Side-chain recognition between a minibinder and endoribonuclease YbeY

The target was endoribonuclease YbeY from Alphaproteobacteria.

Target sequence: MIESLVEDEGWFEALPGLEGLVGDCLSAAASAEPALDREIALLFCDDAAIMELNSRFRGKDRPTNVLSFPSGQEKGFLGDIAIARETCLAEAADKNIPLRDHAAHLIIHGMLHLIGYDHETEGEAAVMERREAEILRAMGIAHPYGGE

Starting minibinder sequence: MSKKKQIFELTIRRGGDVSRFESESALKLFLIFLRWLRATEDETDVSFTLRQINGLGQVVFEVVPRR

Structure prediction before any mutation:
């Protein structure tokens, strides 16, 4: 179950059907990774809010597209994900893809971080990116990292 | 039930008043923090403390007090 927290109302205008998309992401991701069939809090915010979060808790002063905060618990609440609207919109436009598809990618990216996926090394990045592509493909969304 | 949950605690001190909030979700506490930060931007006697609490009672963050 995902609890969606909408701090930035612009998300509703930018992405009609946002709650349905969140449900589709969880369903596809949990089918591939059963460890994701747990409680998740998903914050839809703006760049200013995510910058404040980074500045106060992560020591950075610029926006990022997604943040994940694992709970560290083995059962129950899995963790938090925050996604910034303006950065997500700009990236989707730059990639010439629907916002819906890019938002789905970021949500799944954040979910995989919650269960321990990482991309600090090239090997880790390749594994995580392949998994993301597999989950997105099951949703009918192709090509997050090029090819096909 | 033998395992301690990891929870977060936000403590807000305002002129000698203390408000405490708890959640398993760090982002829910961040939203409370943000609301208070905005509401108290003109106050100098406001401080915030975010703690991650597990079986070891570790303090993970401290937010710099407002001006």
């Amino acid at each position: 179950m995902i609890e969606s927290l909408v701090e930035d109302e612009g998300w509703f205008e930018a992405l009609p059907g946002l709650e349905g998309l969140v449900g589709d992401c969880l369903s596809a991701a949990a089918s591939a990774e059963p460890a994701l069939d747990r409680e998740i809090a998903l914050l839809f915010c703006d760049d200013a809010a995510i910058m404040e979060l980074n500045s106060r808790f992560r020591g950075k002063d610029r926006p990022t597209n997604v943040l994940s905060f694992p709970s560290g618990q083995e059962k129950g609440f899995l963790g938090d994900i925050a996604i910034a609207r303006e950065t997500c919109l700009a990236e989707a436009a730059d990639k010439n893809i629907p916002l819906r598809d890019h938002a789905a990618h970021l949500i799944i990216h954040g979910m995989l971080h919650l269960i321990g996926y990482d991309h600090e090394t090239e090997g880790e990045a390749a594994v995580m990116e392949r998994r993301e592509a597999e989950i997105l493909r099951a949703m009918g969304i192709a090509h997050p990292y090029g090819g096909e | 039930m033998s395992k301690k949950k990891q929870i977060f605690e936000l403590t807000i001190r305002r002129g000698g008043d203390v408000s405490r909030f708890e959640s398993e979700s760090a982002l829910k506490l961040f939203l409370i923090f943000l609301r208070w930060l905005r509401a108290t931007e003109d106050e100098t006697d406001v401080s915030f403390t975010l703690r991650q609490i597990n079986g070891l009672g570790q303090v993970v963050f401290e937010v710099v007090p407002r001006r």

All structures and binding outcomes here came from computed predictions of the interface, and none was measured.

The first variant carried L31A, in the binder's first helix, where leucine had rested against target residues E7 and L43. The mutation was predicted to be neutral, and the starting sequence remained the working design. Alanine still touched E7 but no longer reached L43, while binder V63 gained a contact with target R56. The extra reach of leucine apparently contributed little.

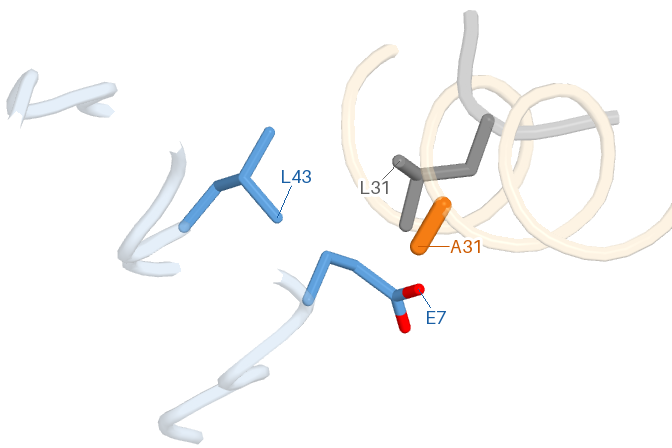
Binder mutation L31A beside target E7 and L43, with the old side chain in gray, the new one in orange and target residues in blue. Each close-up shows one of several predicted models, with close polar atoms joined by dashes; the description keeps to bonds found in a majority of the models.

In the same helix, L37Y replaced a leucine that only grazed target E52 and R56. This variant ranked about level with the working design and was not kept. Tyrosine made no consistent contact with the target, which suggested that the position lay too far out for a larger ring to matter.

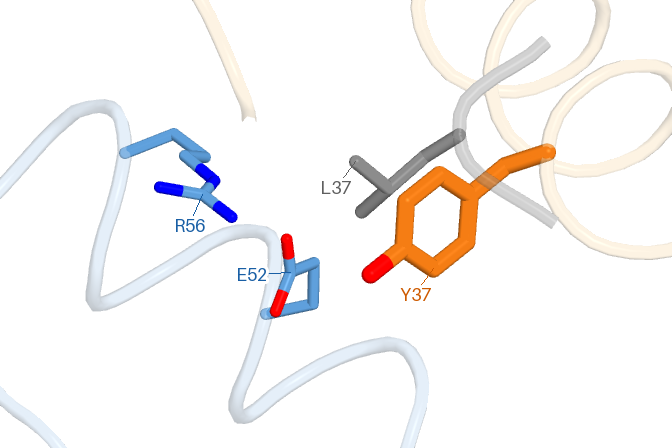
Binder mutation L37Y with target E52 and R56.

L27K changed a helix residue that nestled among target L43, L53, F69, D80, I81 and A82. It ranked worse, and leucine stayed. The variant could not be placed reliably on the target, so its contacts were unknown. A likely cost was stripping water from a charged amine to fit it into a largely hydrophobic pocket.

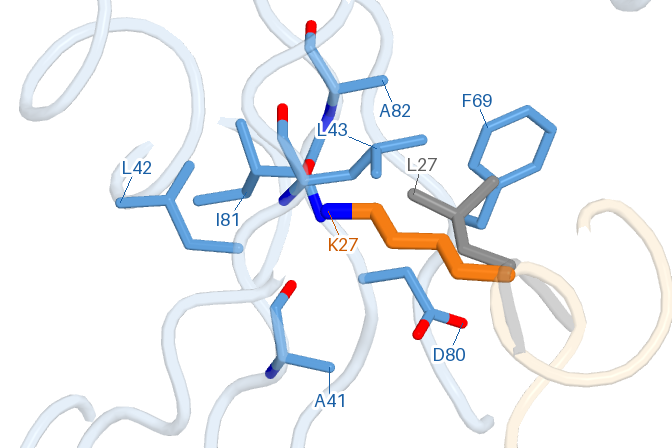
Binder mutation L27K, laid onto the earlier design's pose, among target residues including L43, F69, D80, I81 and A82.

F33E put an acid in place of a helix phenylalanine that leaned on target R56. The mutation was expected to enhance affinity, and it entered the working design. Glutamate formed a salt bridge with R56, and this charge pairing probably suited the arginine better than the ring had. The gain came despite lost packing between binder L27 and target I81, binder F30 and target A49, and binder L31 and target L43.

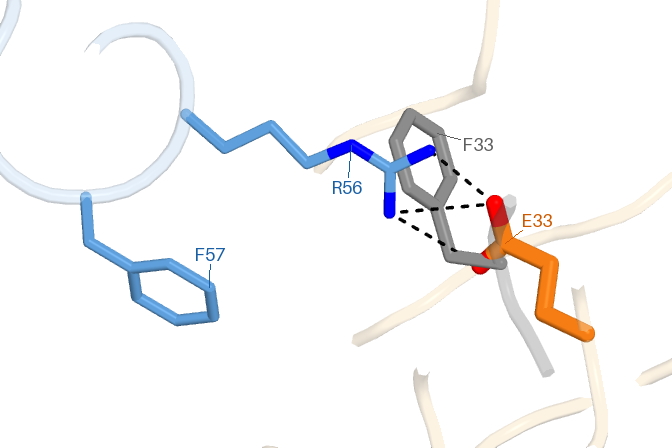
Binder mutation F33E with target R56 and F57.

On the F33E background, K28G removed a helix side chain that formed a salt bridge with target E3 and lay against target L5. The variant underperformed in silico and was set aside. No dependable bound arrangement emerged. Glycine could supply neither interaction and also tends to loosen helices, so either effect may have contributed.

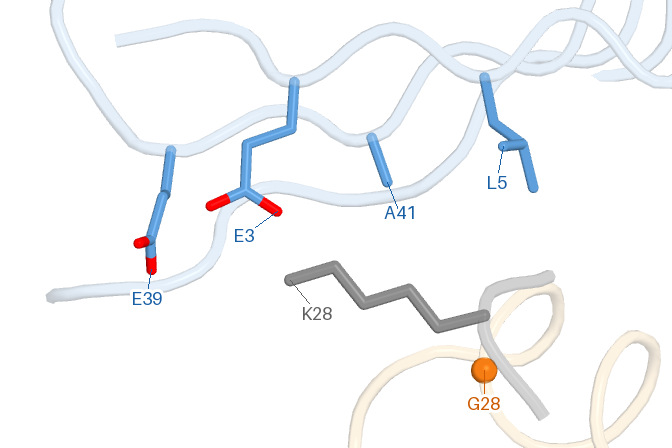
Binder mutation K28G with target E3, L5, E39 and A41.

F61W enlarged an aromatic residue in the binder's fourth strand that touched target F57. Predicted binding was essentially unchanged, so phenylalanine was retained. Tryptophan met the same target residue, and its broader ring seemed to find nothing further to engage.

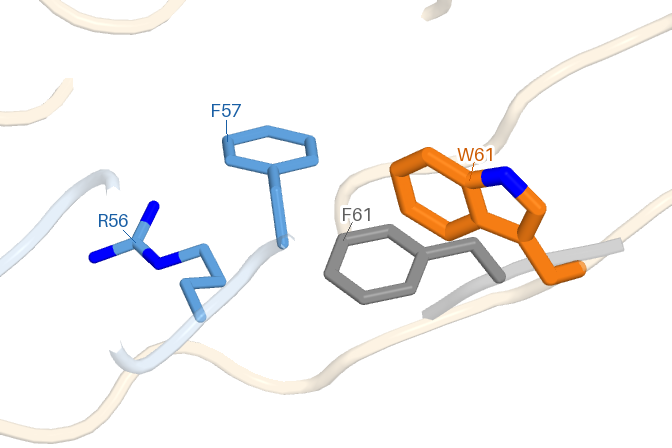
Binder mutation F61W with target R56 and F57.

At the start of the binder helix, A26Y replaced an alanine that contacted target F57 and hydrogen-bonded through its backbone to target D80. This variant ranked far better, and the working design became A26Y/F33E. Tyrosine preserved both interactions, reached target L53 and made a hydrogen bond to target R56. Binder L27 also regained target I81, and binder F30 regained target A49. Tyrosine probably filled space that alanine had left empty, offering a ring to the hydrophobic residues and a polar group to the arginine.

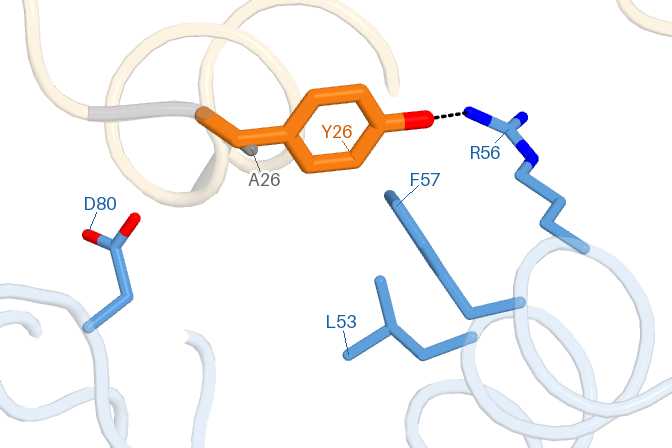
Binder mutation A26Y with target L53, R56, F57 and D80.

P65R, in the fourth strand, exchanged a proline that made only glancing contact with target R56. It was predicted to be beneficial and was carried forward, giving A26Y/F33E/P65R. The new arginine formed a salt bridge with target E52, although it also approached the positive charge of R56. The attraction presumably outweighed the repulsion, and removing proline from a strand may have helped as well.

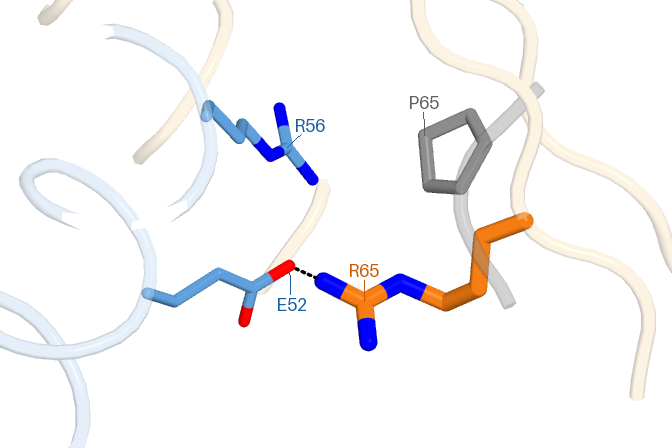
Binder mutation P65R with target E52 and R56.

R65E then reversed the charge of that arginine, which paired with target E52 and sat near target R56. The reversal was expected to hurt binding, and arginine remained. Glutamate lay close to the like-charged E52 and made no compensating bridge to R56. Taken together, the variants at this position suggested that E52 was the partner that mattered.

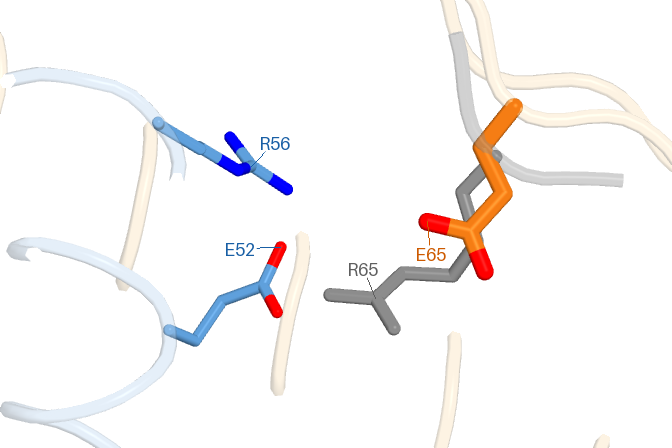
Binder mutation R65E with target E52 and R56.

In the loop leading into the binder helix, S25G altered a serine that touched target F77 and hydrogen-bonded to target D80. The variant ranked worse than the working design and was dropped. Glycine scarcely reached either residue, and a new hydrogen bond from the backbone of binder L27 to D80 evidently did not make up the difference. Serine's small polar side chain probably helped to seat this loop.

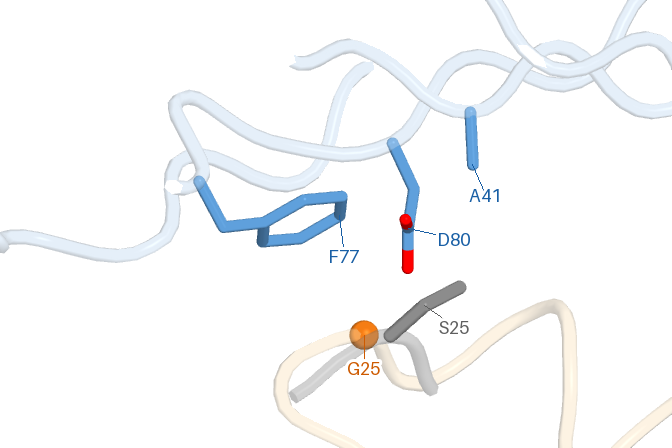
Binder mutation S25G with target A41, F77 and D80.

V63T swapped a methyl group for a hydroxyl on a fourth-strand valine that lay against target R56. The mutation was predicted to be deleterious and was not adopted. Threonine had no lasting contact with the target, although binder F30 gained one with target L43. Because valine and threonine are nearly the same shape, the result pointed to a preference for nonpolar surface here.

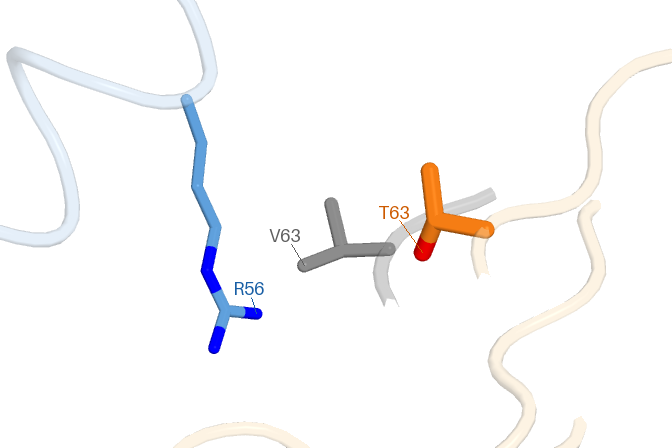
Binder mutation V63T with target R56.

K28I placed a branched hydrocarbon where the helix lysine paired with target E3 and touched target L5. It was expected to reduce affinity, so lysine was kept. Isoleucine maintained the L5 contact but could not form the salt bridge, implying that packing alone was no substitute for the charge.

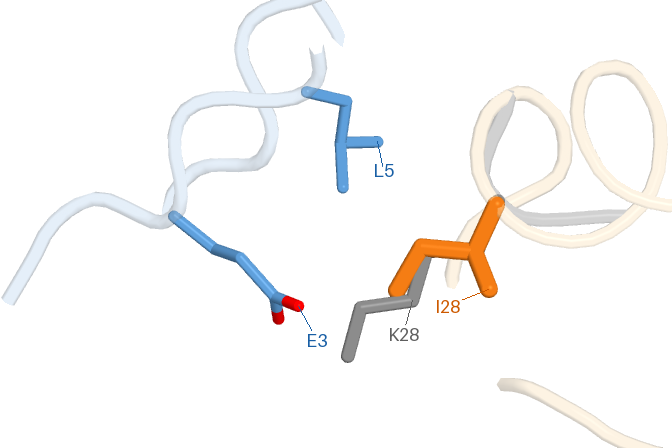
Binder mutation K28I with target E3 and L5.

K28H put an imidazole ring in place of the same lysine, with its bridge to target E3 and its contact with target L5. This variant also underperformed the working design in silico. Histidine retained only the L5 contact. Being shorter and mostly uncharged near neutral pH, it probably could not serve E3, a shortcoming shared with glycine and isoleucine.

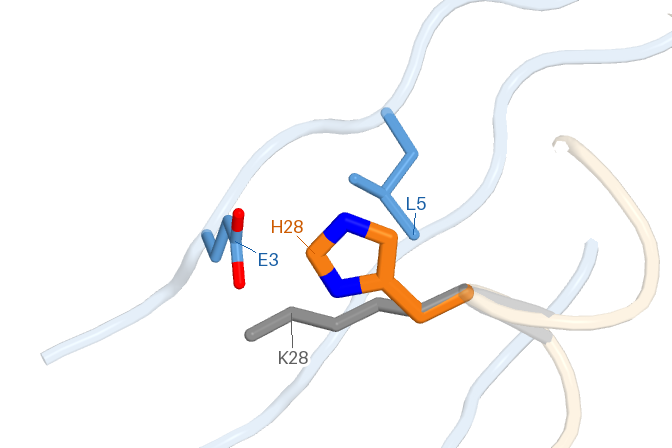
Binder mutation K28H with target E3 and L5.

F61R changed the strand phenylalanine, which by now rested on both target R56 and F57. The ranking hardly moved, and the working design stayed as it was. Arginine lay against F57 and hydrogen-bonded to the backbone of R56. As with tryptophan, the position seemed to accept a different large side chain that could still reach F57.

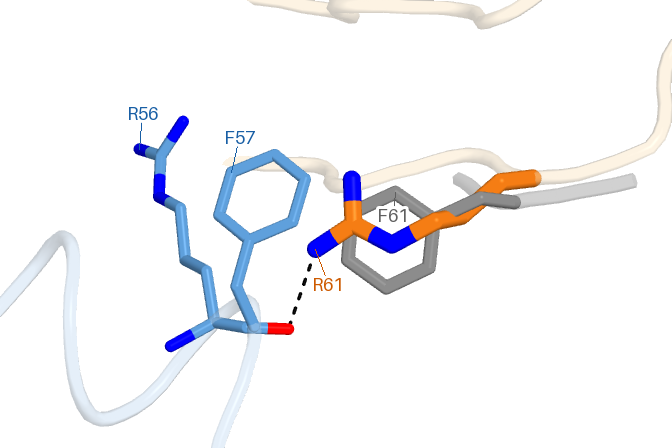
Binder mutation F61R with target R56 and F57.

Near the binder's amino terminus, Q6R replaced a loop glutamine that hydrogen-bonded to the backbone of target S71. The mutation was predicted to be neutral and was not carried forward. Arginine packed against S71 without the hydrogen bond, so either that bond was worth little or the new contact roughly replaced it.

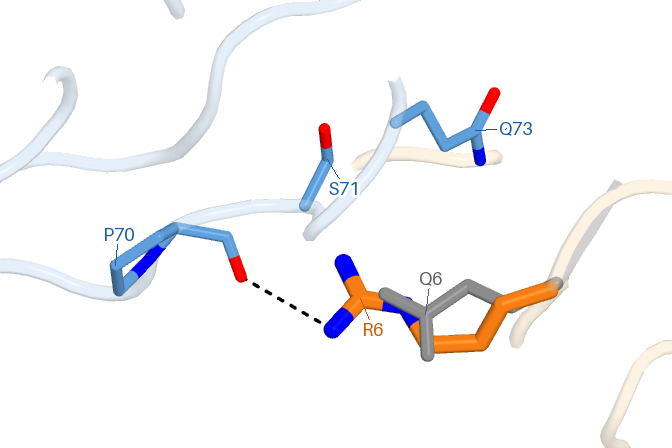
Binder mutation Q6R with target P70, S71 and Q73.

Y26W exchanged the helix tyrosine that contacted target L53 and F57, hydrogen-bonded to target R56 and held target D80 through its backbone. The variant ranked far worse, and tyrosine stayed. Tryptophan kept the L53, F57 and D80 interactions and added target F69, but the bond to R56 disappeared. Binder L27 lost its own contact with F69, and binder V63 lost R56. The larger ring may therefore have both sacrificed a useful hydrogen bond and intruded on its neighbour's packing.

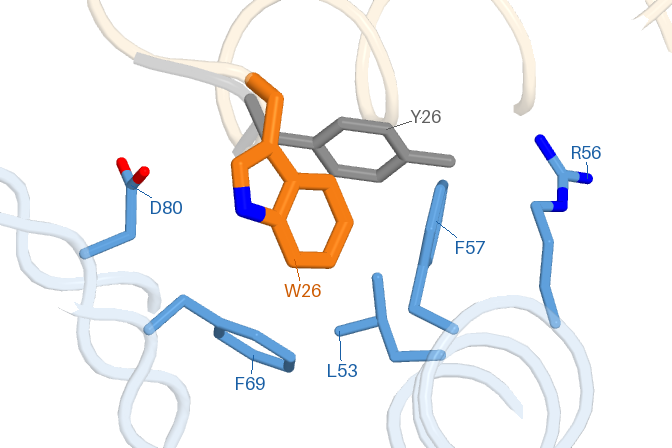
Binder mutation Y26W with target L53, R56, F57, F69 and D80.

L27K was tried on the A26Y/F33E/P65R background, where the leucine again sat among target L43, L53, F69, D80, I81 and A82. Here it was predicted to be strongly deleterious and was discarded. As before, the modelling gave no trustworthy placement of the binder. The outcome was consistent with a pocket that disfavoured buried charge, even with the surrounding interface improved.

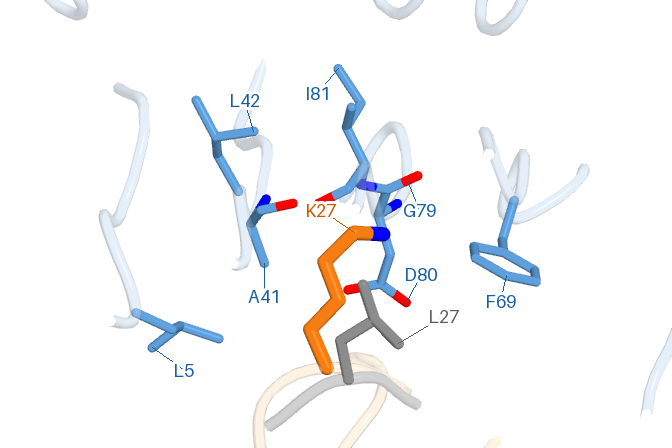
Binder mutation L27K, laid onto the earlier design's pose, with target residues including L5, A41, F69, D80 and I81.

F30E introduced an acid at a helix position where phenylalanine pressed against target E52, L53 and R56. It was expected to reduce affinity greatly and was not kept. Glutamate touched L53 and R56 and formed a salt bridge with the latter. However, binder Y26 lost its L53 contact and its hydrogen bond to R56 while gaining target F69, and binder L34 lost target E7. The substitution that had been favoured at binder position 33 probably disturbed a packed cluster here, at a cost that the salt bridge could not repay.

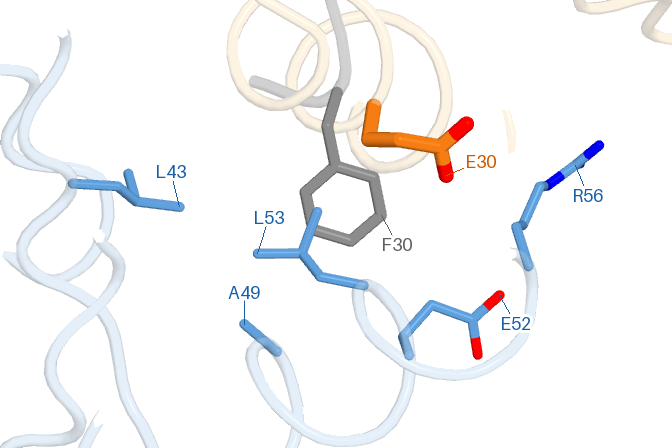
Binder mutation F30E with target L43, A49, E52, L53 and R56.

L27I substituted an isomer for the leucine lodged among target L43, L53, F69, D80, I81 and A82. The variant underperformed in silico by a wide margin, leaving the working design unchanged. On the target, isoleucine kept L43, F69 and D80 but traded L53, I81 and A82 for L5, A41 and L42. Binder V63 also lost target R56. Branching closer to the backbone apparently changed how the side chain sat, suggesting that the pocket selected for shape as well as hydrophobicity.

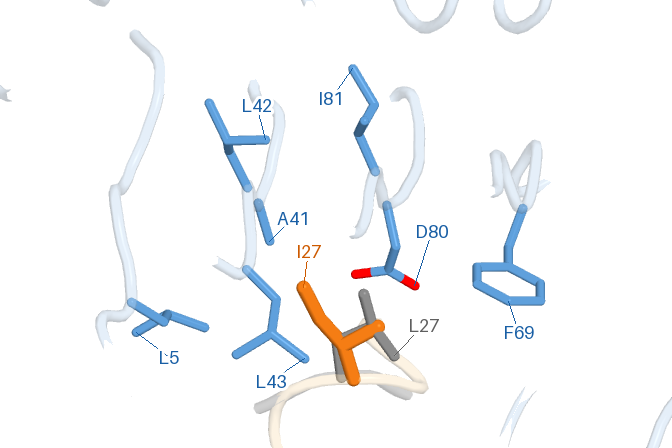
Binder mutation L27I with target L5, A41, L42, L43, F69, D80 and I81.

The best design overall was A26Y/F33E/P65R, which ranked far better than the start and had a confidently predicted interface.

Final minibinder sequence: MSKKKQIFELTIRRGGDVSRFESESYLKLFLIELRWLRATEDETDVSFTLRQINGLGQVVFEVVRRR

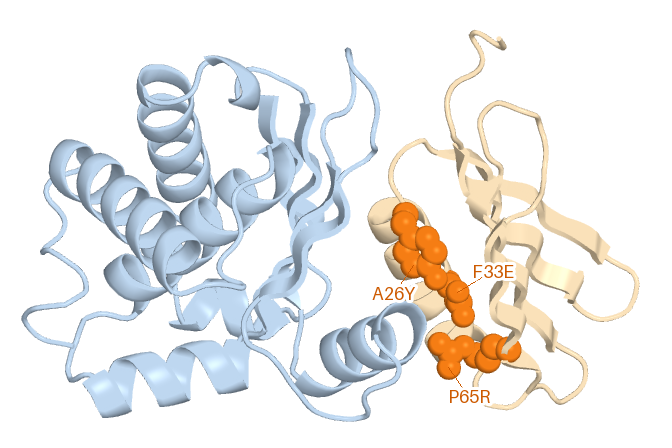
The whole final complex, with the target in pale blue, the binder in pale orange and the side chains of A26Y/F33E/P65R as orange spheres.

The predictions favoured a binder with a closely fitted core at the start of its helix. This meant leucine at position 27 for the target pocket around L43, L53 and F69, tyrosine at 26 to cover target L53 and F57 while hydrogen-bonding to target R56, and phenylalanine at 30 against target E52, L53 and R56. Binder S25 supported this core through target F77 and D80, and nonpolar binder V63 lay against target R56.

Around the core, the predictions favoured complementary charges: lysine at binder position 28 for target E3, glutamate at 33 for target R56 and arginine at 65 for target E52. Binder R38 also paired with target E7, though no variant tested its contribution. Binder positions 6, 31, 37 and 61 tolerated the substitutions tried without gaining from them. The changes to avoid in the binder, on this computed evidence, were lysine at 27 or glutamate at 30, loss of the positive charge at 28 or 65, removal of the side chain at 25, and the seemingly conservative exchanges Y26W, L27I and V63T.